# Designing a minibinder for a Blastocystis ubiquitin-like domain-containing protein

Target, a ubiquitin-like domain-containing protein from Blastocystis (possibly one domain of it): MHITAKYFDNVYEFDVEPSDWLLSLKKKISAVTHLATDEVQIMIGDKILHLEKKLSYYGIEEGTELYVFKKKTV

Starting minibinder: SNHLSSAHASLPEQQKAMNVMMDKIDRLLATIKKEGDVDGREAGQREIARFAKENGMSPSQLKLGNLIFNAKFKIVKAKILARRAAAQ

Backbone model:
Amino acid sequence: MHITAKYFDNVYEFDVEPSDWLLSLKKKISAVTHLATDEVQIMIGDKILHLEKKLSYYGIEEGTELYVFKKKTV
Amino acid sequence: SNHLSSAHASLPEQQKAMNVMMDKIDRLLATIKKEGDVDGREAGQREIARFAKENGMSPSQLKLGNLIFNAKFKIVKAKILARRAAAQ
């Protein structure tokens, strides 16, 4: 399935499967944004994806638009 | 006076502004939680918009800030309501 992720003014496109794990998507985002994988935070709408679940668990489907931000350091 | 432009900002400048926004969001949510303000979402969004304007943040930073605030507000509201239900 084809999805997009927006990081500031940059839009990235990915081909993923519903059975993929969230970490797999975070790694793909890390590669294009140059964020460390553990710094990548993903949103669908106004929901932050915190748990290592399959993409289908979060309702990620064809044409889903995601937002990405860097984890705030403490 | 710091006129930090949003439209031409580098990625480090954009990240610095977003860190400031996230800190503001956390402070707003701490107040909402302390006061048990389950209806405070729209007032919080108005304060975030005011803060973004004061700090010269871009429309994309404001949009992301609103998304983060809404996500975290839902969690705080659910905790307040759960606490009220347990106290009955």

All structures and binding effects here are computed predictions, not measurements.

## Step 1

Q: Is the predicted effect of L64F with L67M on affinity enhancing, neutral or detrimental?

A: Strongly detrimental. In the starting binder's third helix, Leu64 packs against target Phe69, and Leu67 against target Met43, Asp46 and Tyr67. The variant cannot be placed with confidence. A bulkier ring or a longer, more flexible chain may fit this largely hydrophobic surface poorly.

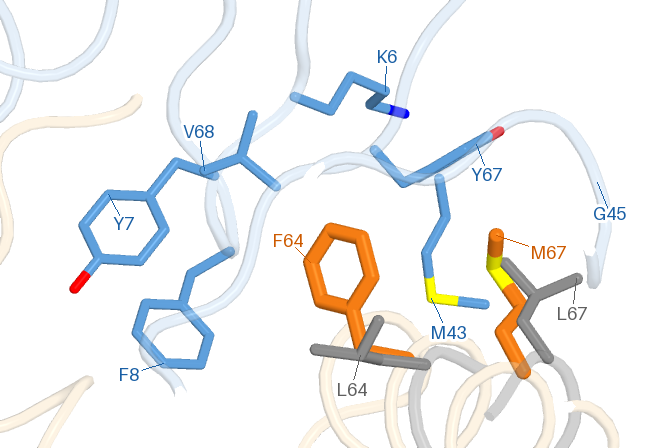
L64F and L67M near target Met43 and Tyr67, with old side chains gray, new ones orange and target residues blue. Here and below, any dashes link polar atoms that lie close in one sampled model; some don't hold up in repeat predictions, and the text doesn't count them.

## Step 2

Q: Is the L11V, I68D variant predicted to bind less well than the best design so far?

A: Yes, far less well, and its position on the target is uncertain. Binder Leu11, in the first helix, only grazes target Phe8, whereas Ile68 rests on target Met43 and Phe69. Putting a charge against those hydrophobic side chains is the likelier problem.

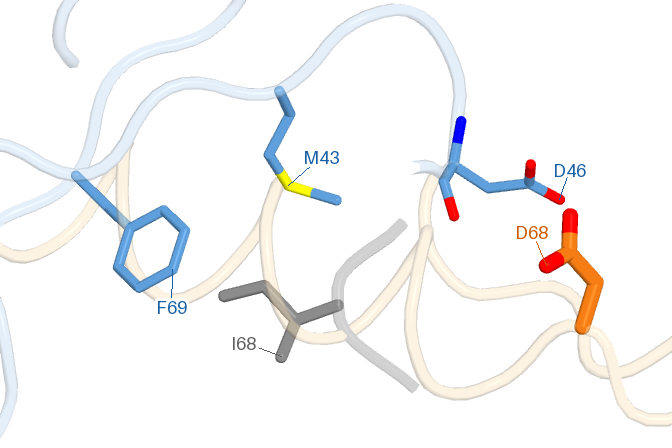
I68D overlaid on the earlier design's pose, near target Met43, Asp46 and Phe69.

## Step 3

Q: Do Q15N, L67I and N70D improve predicted recognition of the target?

A: No, it worsens sharply, and no reliable complex emerges. Asparagine shortens binder Gln15, which reaches target Lys70, and isoleucine reshapes the well-packed Leu67. Aspartate at binder position 70 brings a like charge to a site touching target Asp46. Any of these could contribute.

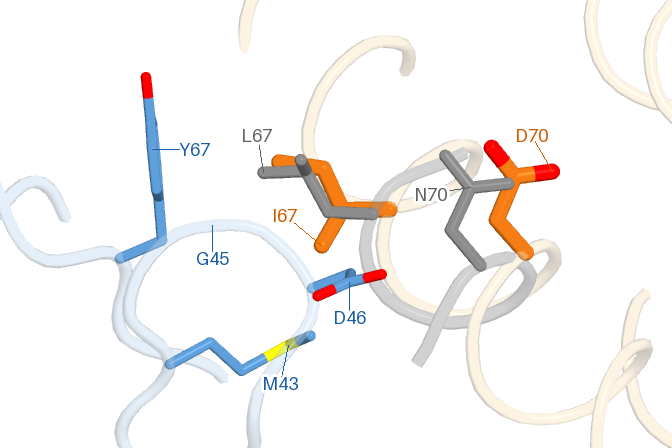
L67I and N70D near target Met43, Asp46 and Tyr67.

## Step 4

Q: I need predicted binding at least as good as the best design so far. Does L11M with E35K and I75A clear that bar?

A: Yes, and surpasses it. Binder Met11 packs against target Tyr7 and Phe8, where leucine merely brushed Phe8. That fuller contact may help, but the other replacements share the result, although neither site touches the target steadily. All three carry forward.

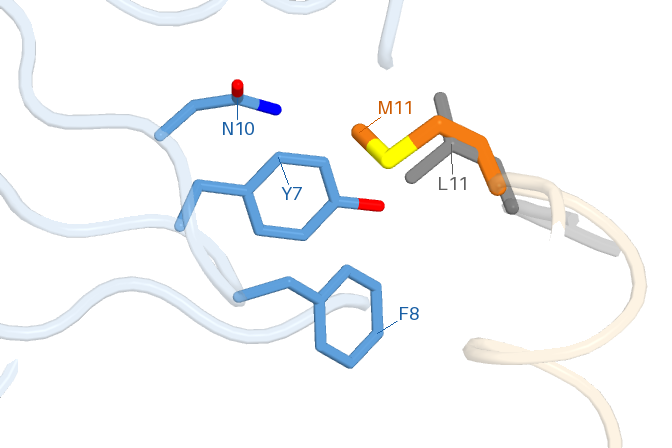
L11M beside target Tyr7, Phe8 and Asn10.

## Step 5

Q: How would you classify the predicted effect of Q15E with K74Q on affinity?

A: Detrimental. Binder Glu15 keeps glutamine's hydrogen bond to target Tyr7 and gains a salt bridge to target Lys70. However, neutral Gln74 gives up the binder's salt bridge to target Asp46, a loss that may outweigh the gain. The pair is dropped.

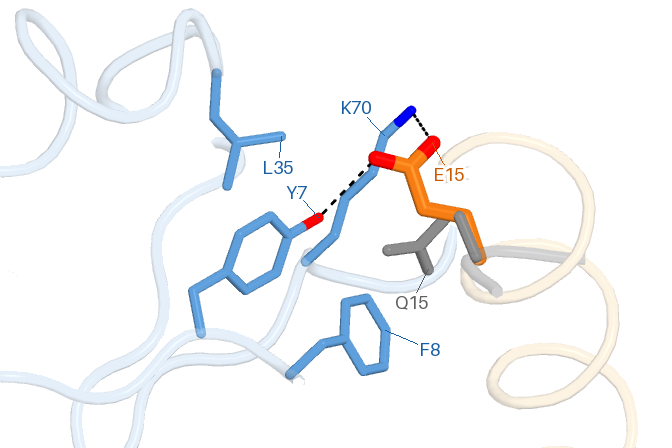
Q15E among target Tyr7, Phe8 and Lys70.

## Step 6

Q: Is binding expected to weaken with Q15E and G65A?

A: No, it is expected to improve, and both replacements are kept. Binder Glu15 again pairs with target Lys70 and now also packs on target Tyr7, while binder Lys74 is retained. Ala65 makes no steady target contact but may stabilize the third helix, as alanine often does in place of glycine.

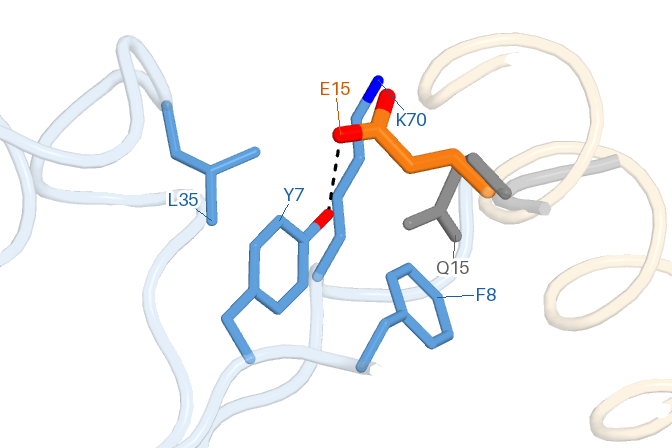
Q15E with target Tyr7, Phe8, Leu35 and Lys70.

## Step 7

Q: Does the model suggest better recognition with E15L, N19Y and L67N?

A: No, much worse, with no trustworthy binding arrangement. Leucine cannot supply binder Glu15's salt bridge or hydrogen bond. Tyrosine is far bulkier than binder Asn19, which hydrogen-bonds to target Thr73, and Asn67 puts a polar group against target Met43 and Tyr67. Their separate effects are unknown.

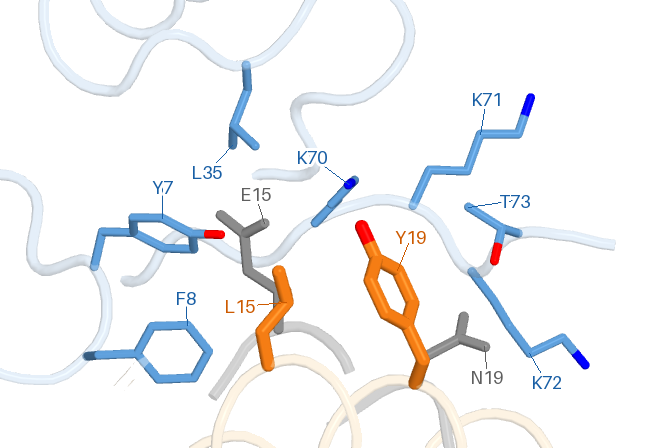
E15L and N19Y overlaid on the earlier design's pose, near target Tyr7, Lys70, Lys72 and Thr73.

## Step 8

Q: Does the K63N, K72D variant at least match the best design so far in predicted affinity?

A: No, it falls far short, and its docking is unresolved. Binder Lys63 packs on and hydrogen-bonds to target Tyr67, while binder Lys72 lies against target Ile48. Shorter, polar side chains probably cannot replace the packing that lysine's long hydrocarbon stem provides.

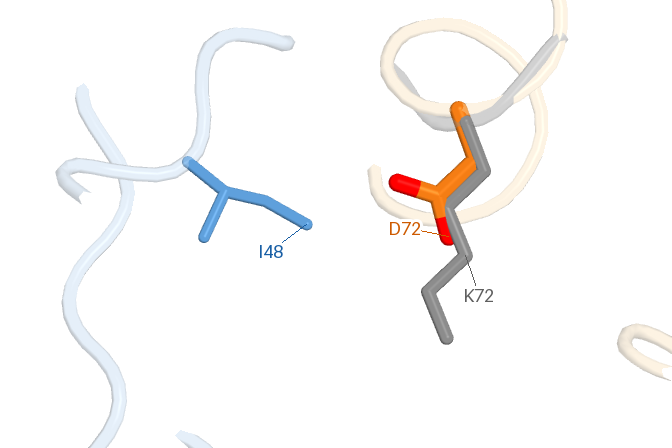
K72D overlaid on the earlier design's pose, beside target Ile48.

## Step 9

Q: Are Q14R and E15Q together enhancing, neutral or detrimental for computed affinity?

A: Detrimental. Binder Arg14 stays on target Phe8 and adds a salt bridge to target Asp9. Binder Gln15, though, loses the bridge to target Lys70 and the packing on Tyr7, and binder Gln61 leaves Phe8. The new charge pair apparently fails to compensate.

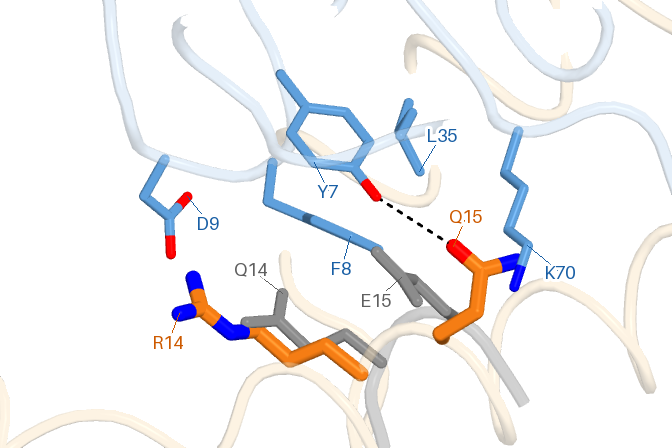
Q14R and E15Q near target Tyr7, Phe8, Asp9 and Lys70.

## Step 10

Q: Is the M11L, S60N, N70R variant predicted to bind less well than the best design so far?

A: No, about as well. Binder Leu11 here packs on target Tyr7 and Phe8 just as methionine does. Binder Asn60 keeps serine's hydrogen bond to target Asp9 and adds one to Lys6, while binder Arg70 gains a salt bridge to target Asp46. These additions bring no net predicted benefit, perhaps because water competes for polar partners, and the variant is not adopted.

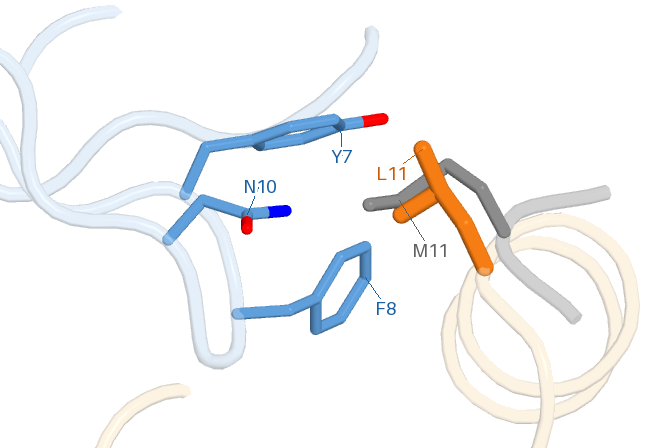
M11L beside target Tyr7, Phe8 and Asn10.

## Step 11

Q: Do M22L and N70L confer improved recognition in the model?

A: No, predicted recognition worsens greatly. Binder Met22 spans target Phe69 and Lys72, but the shorter leucine reaches only Lys72. Binder Leu70 hardly meets target Asp46, a poor partner for a hydrophobic group. Binder Lys72 also loses target Ile48, so the interface seems to loosen beyond the replaced sites.

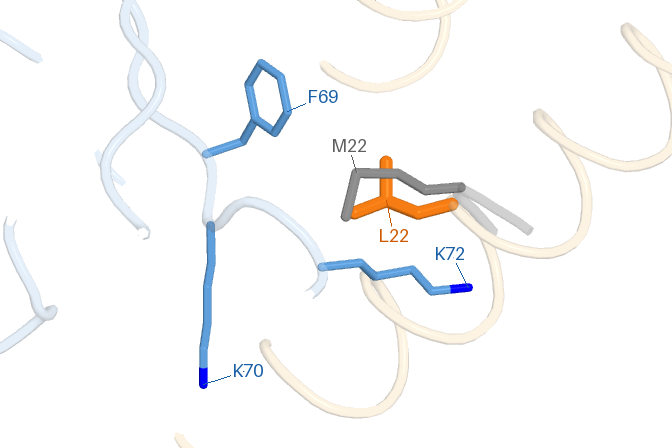
M22L near target Phe69, Lys70 and Lys72.

## Step 12

Q: The bar is the predicted affinity of the best design so far. Does M11Y with E15W clear it?

A: No, it misses by a wide margin. Binder Tyr11 keeps its packing and adds a hydrogen bond to target Asn10. Binder Trp15 still hydrogen-bonds to target Tyr7 but cannot form the salt bridge to Lys70. The large rings may also shift the binder, whose Lys72 comes off target Ile48.

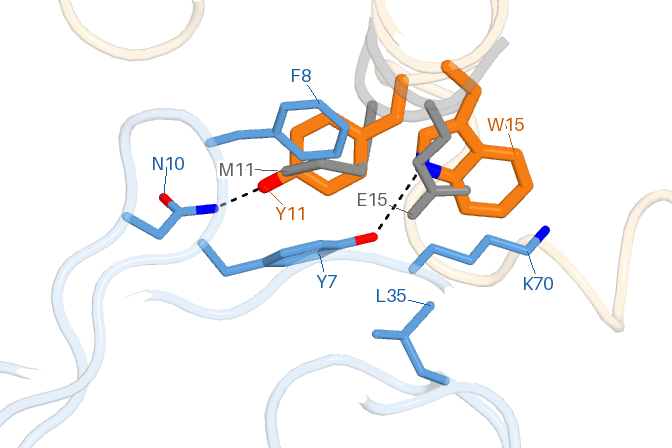
M11Y and E15W near target Tyr7, Phe8, Asn10 and Lys70.

## Step 13

Q: Classify the expected effect of E15Q, M22E and I68V on affinity: enhancing, neutral or detrimental?

A: Heavily detrimental. Binder Gln15 forfeits the salt bridge to target Lys70, and binder Glu22 touches target Lys72 but no longer Phe69. The smaller Val68 still reaches Phe69, while binder Lys72 loses target Ile48. As in step 11, replacing Met22 costs its Phe69 contact, a plausible contributor to both results.

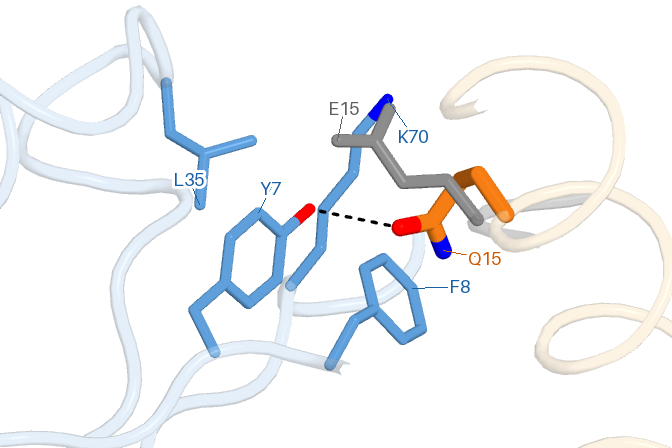
E15Q near target Tyr7, Phe8 and Lys70.

## Step 14

Q: Do M11I and K77R leave the binder with weaker predicted binding?

A: No, it is predicted to bind better, and both carry forward. Binder Ile11 packs on target Phe8 but gives up methionine's contact with Tyr7. Position 77, in the binder's third helix, has no steady target contact as either lysine or arginine. The contacts do not explain this gain.

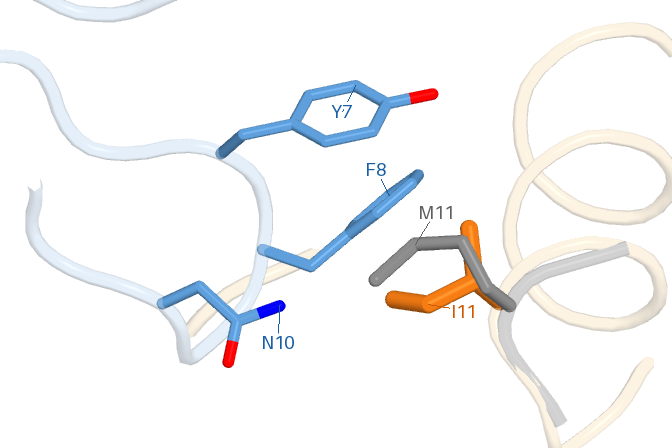
M11I beside target Tyr7, Phe8 and Asn10.

## Step 15

Q: Is recognition of the target predicted to improve with A7F and K72R?

A: No, it declines steeply. Ala7, in a binder loop, skims target Asp9, and phenylalanine finds no lasting contact. Binder Arg72 keeps lysine's charge but loses target Ile48, suggesting that shape matters there. Binder Asn19 also loses its hold on target Lys72 and Thr73.

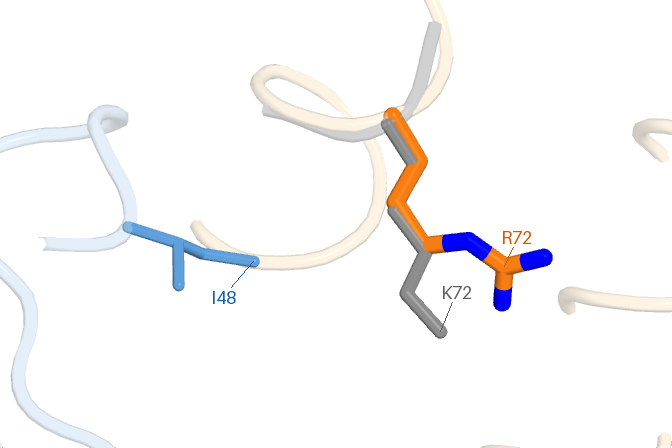
K72R beside target Ile48.

## Step 16

Q: I want no loss of predicted affinity against the best design so far. Does Q14R with K63M qualify?

A: No, it falls well below. Binder Arg14 again forms a salt bridge to target Asp9. Binder Met63 keeps lysine's packing on target Tyr67 but loses the hydrogen bond, and binder Asn19's bonds to target Thr73 disappear. Both Arg14 variants fare worse, though neither tests that replacement alone.

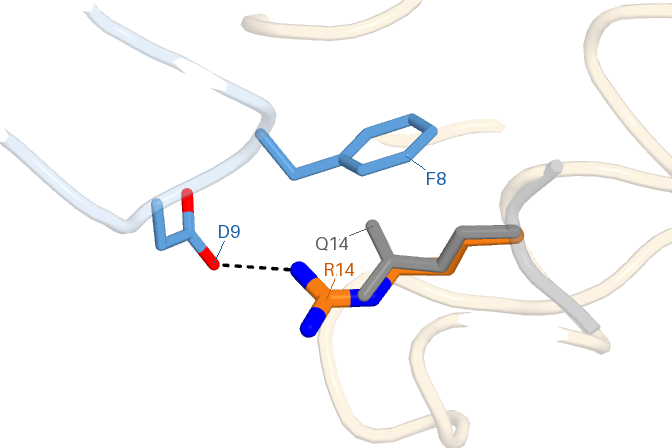
Q14R beside target Phe8 and Asp9.

## Step 17

Q: Is the modelled effect of Q14L, N19L and A71H on affinity enhancing, neutral or detrimental?

A: Severely detrimental. Binder Leu14 keeps the packing on target Phe8, but binder Leu19, while still touching target Lys72, cannot make asparagine's hydrogen bonds to Thr73. Binder His71 stays on target Ile48 and bonds to the backbone of Asp46, and binder Leu67 gains target Gly45. The lost bonds, or crowding where alanine sat, may outweigh these additions.

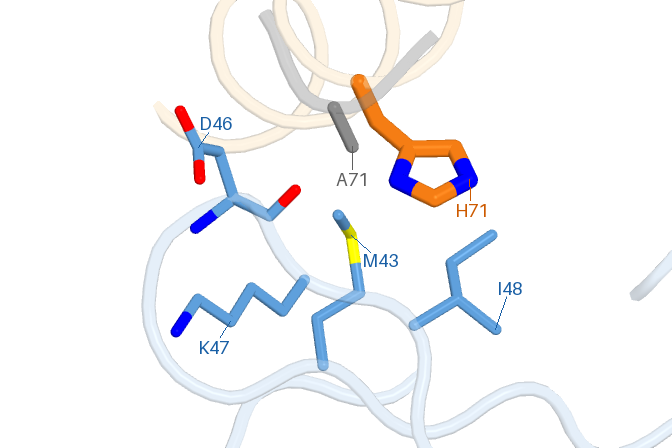
A71H near target Met43, Asp46, Lys47 and Ile48.

## What the predictions favor

The best design overall comes from step 14 and carries L11I, Q15E, E35K, G65A, I75A and K77R. It is predicted to bind far better than the start, with a confidently modelled interface.

Final minibinder: SNHLSSAHASIPEQEKAMNVMMDKIDRLLATIKKKGDVDGREAGQREIARFAKENGMSPSQLKLANLIFNAKFKAVRAKILARRAAAQ

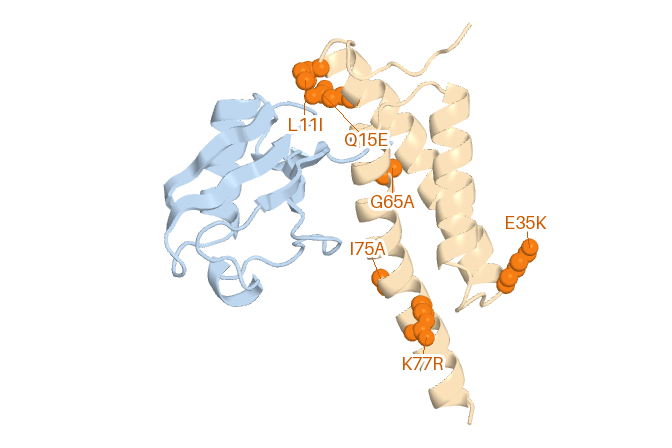
The final complex, with the target pale blue, the binder pale orange and side chains that differ from the start as orange spheres.

In the binder's first helix, the predictions favor Ile11, Gln14 and Met18 around target Phe8, with glutamate at 15 linking target Tyr7 and Lys70. Binder Asn19 supplies hydrogen bonds to target Thr73, the long Met22 reaches target Phe69, and Asp23 and Asp26 pair with target Lys72.

In the third helix, they favor aliphatic Leu64, Leu67 and Ile68 over target Met43, Tyr67 and Phe69, with small Ala71 and the binder's Lys72 against target Ile48. Polar binder residues complete the interface: Ser60 bonds to target Asp9, Lys63 to target Tyr67, and Asn70 and Lys74 meet target Asp46.

Because every replacement is tested in combination, these preferences are inferences. The predictions argue against charge or extra bulk on the hydrophobic patch, large rings at binder positions 11 and 15 together, and trading established salt bridges or hydrogen bonds for new contacts elsewhere.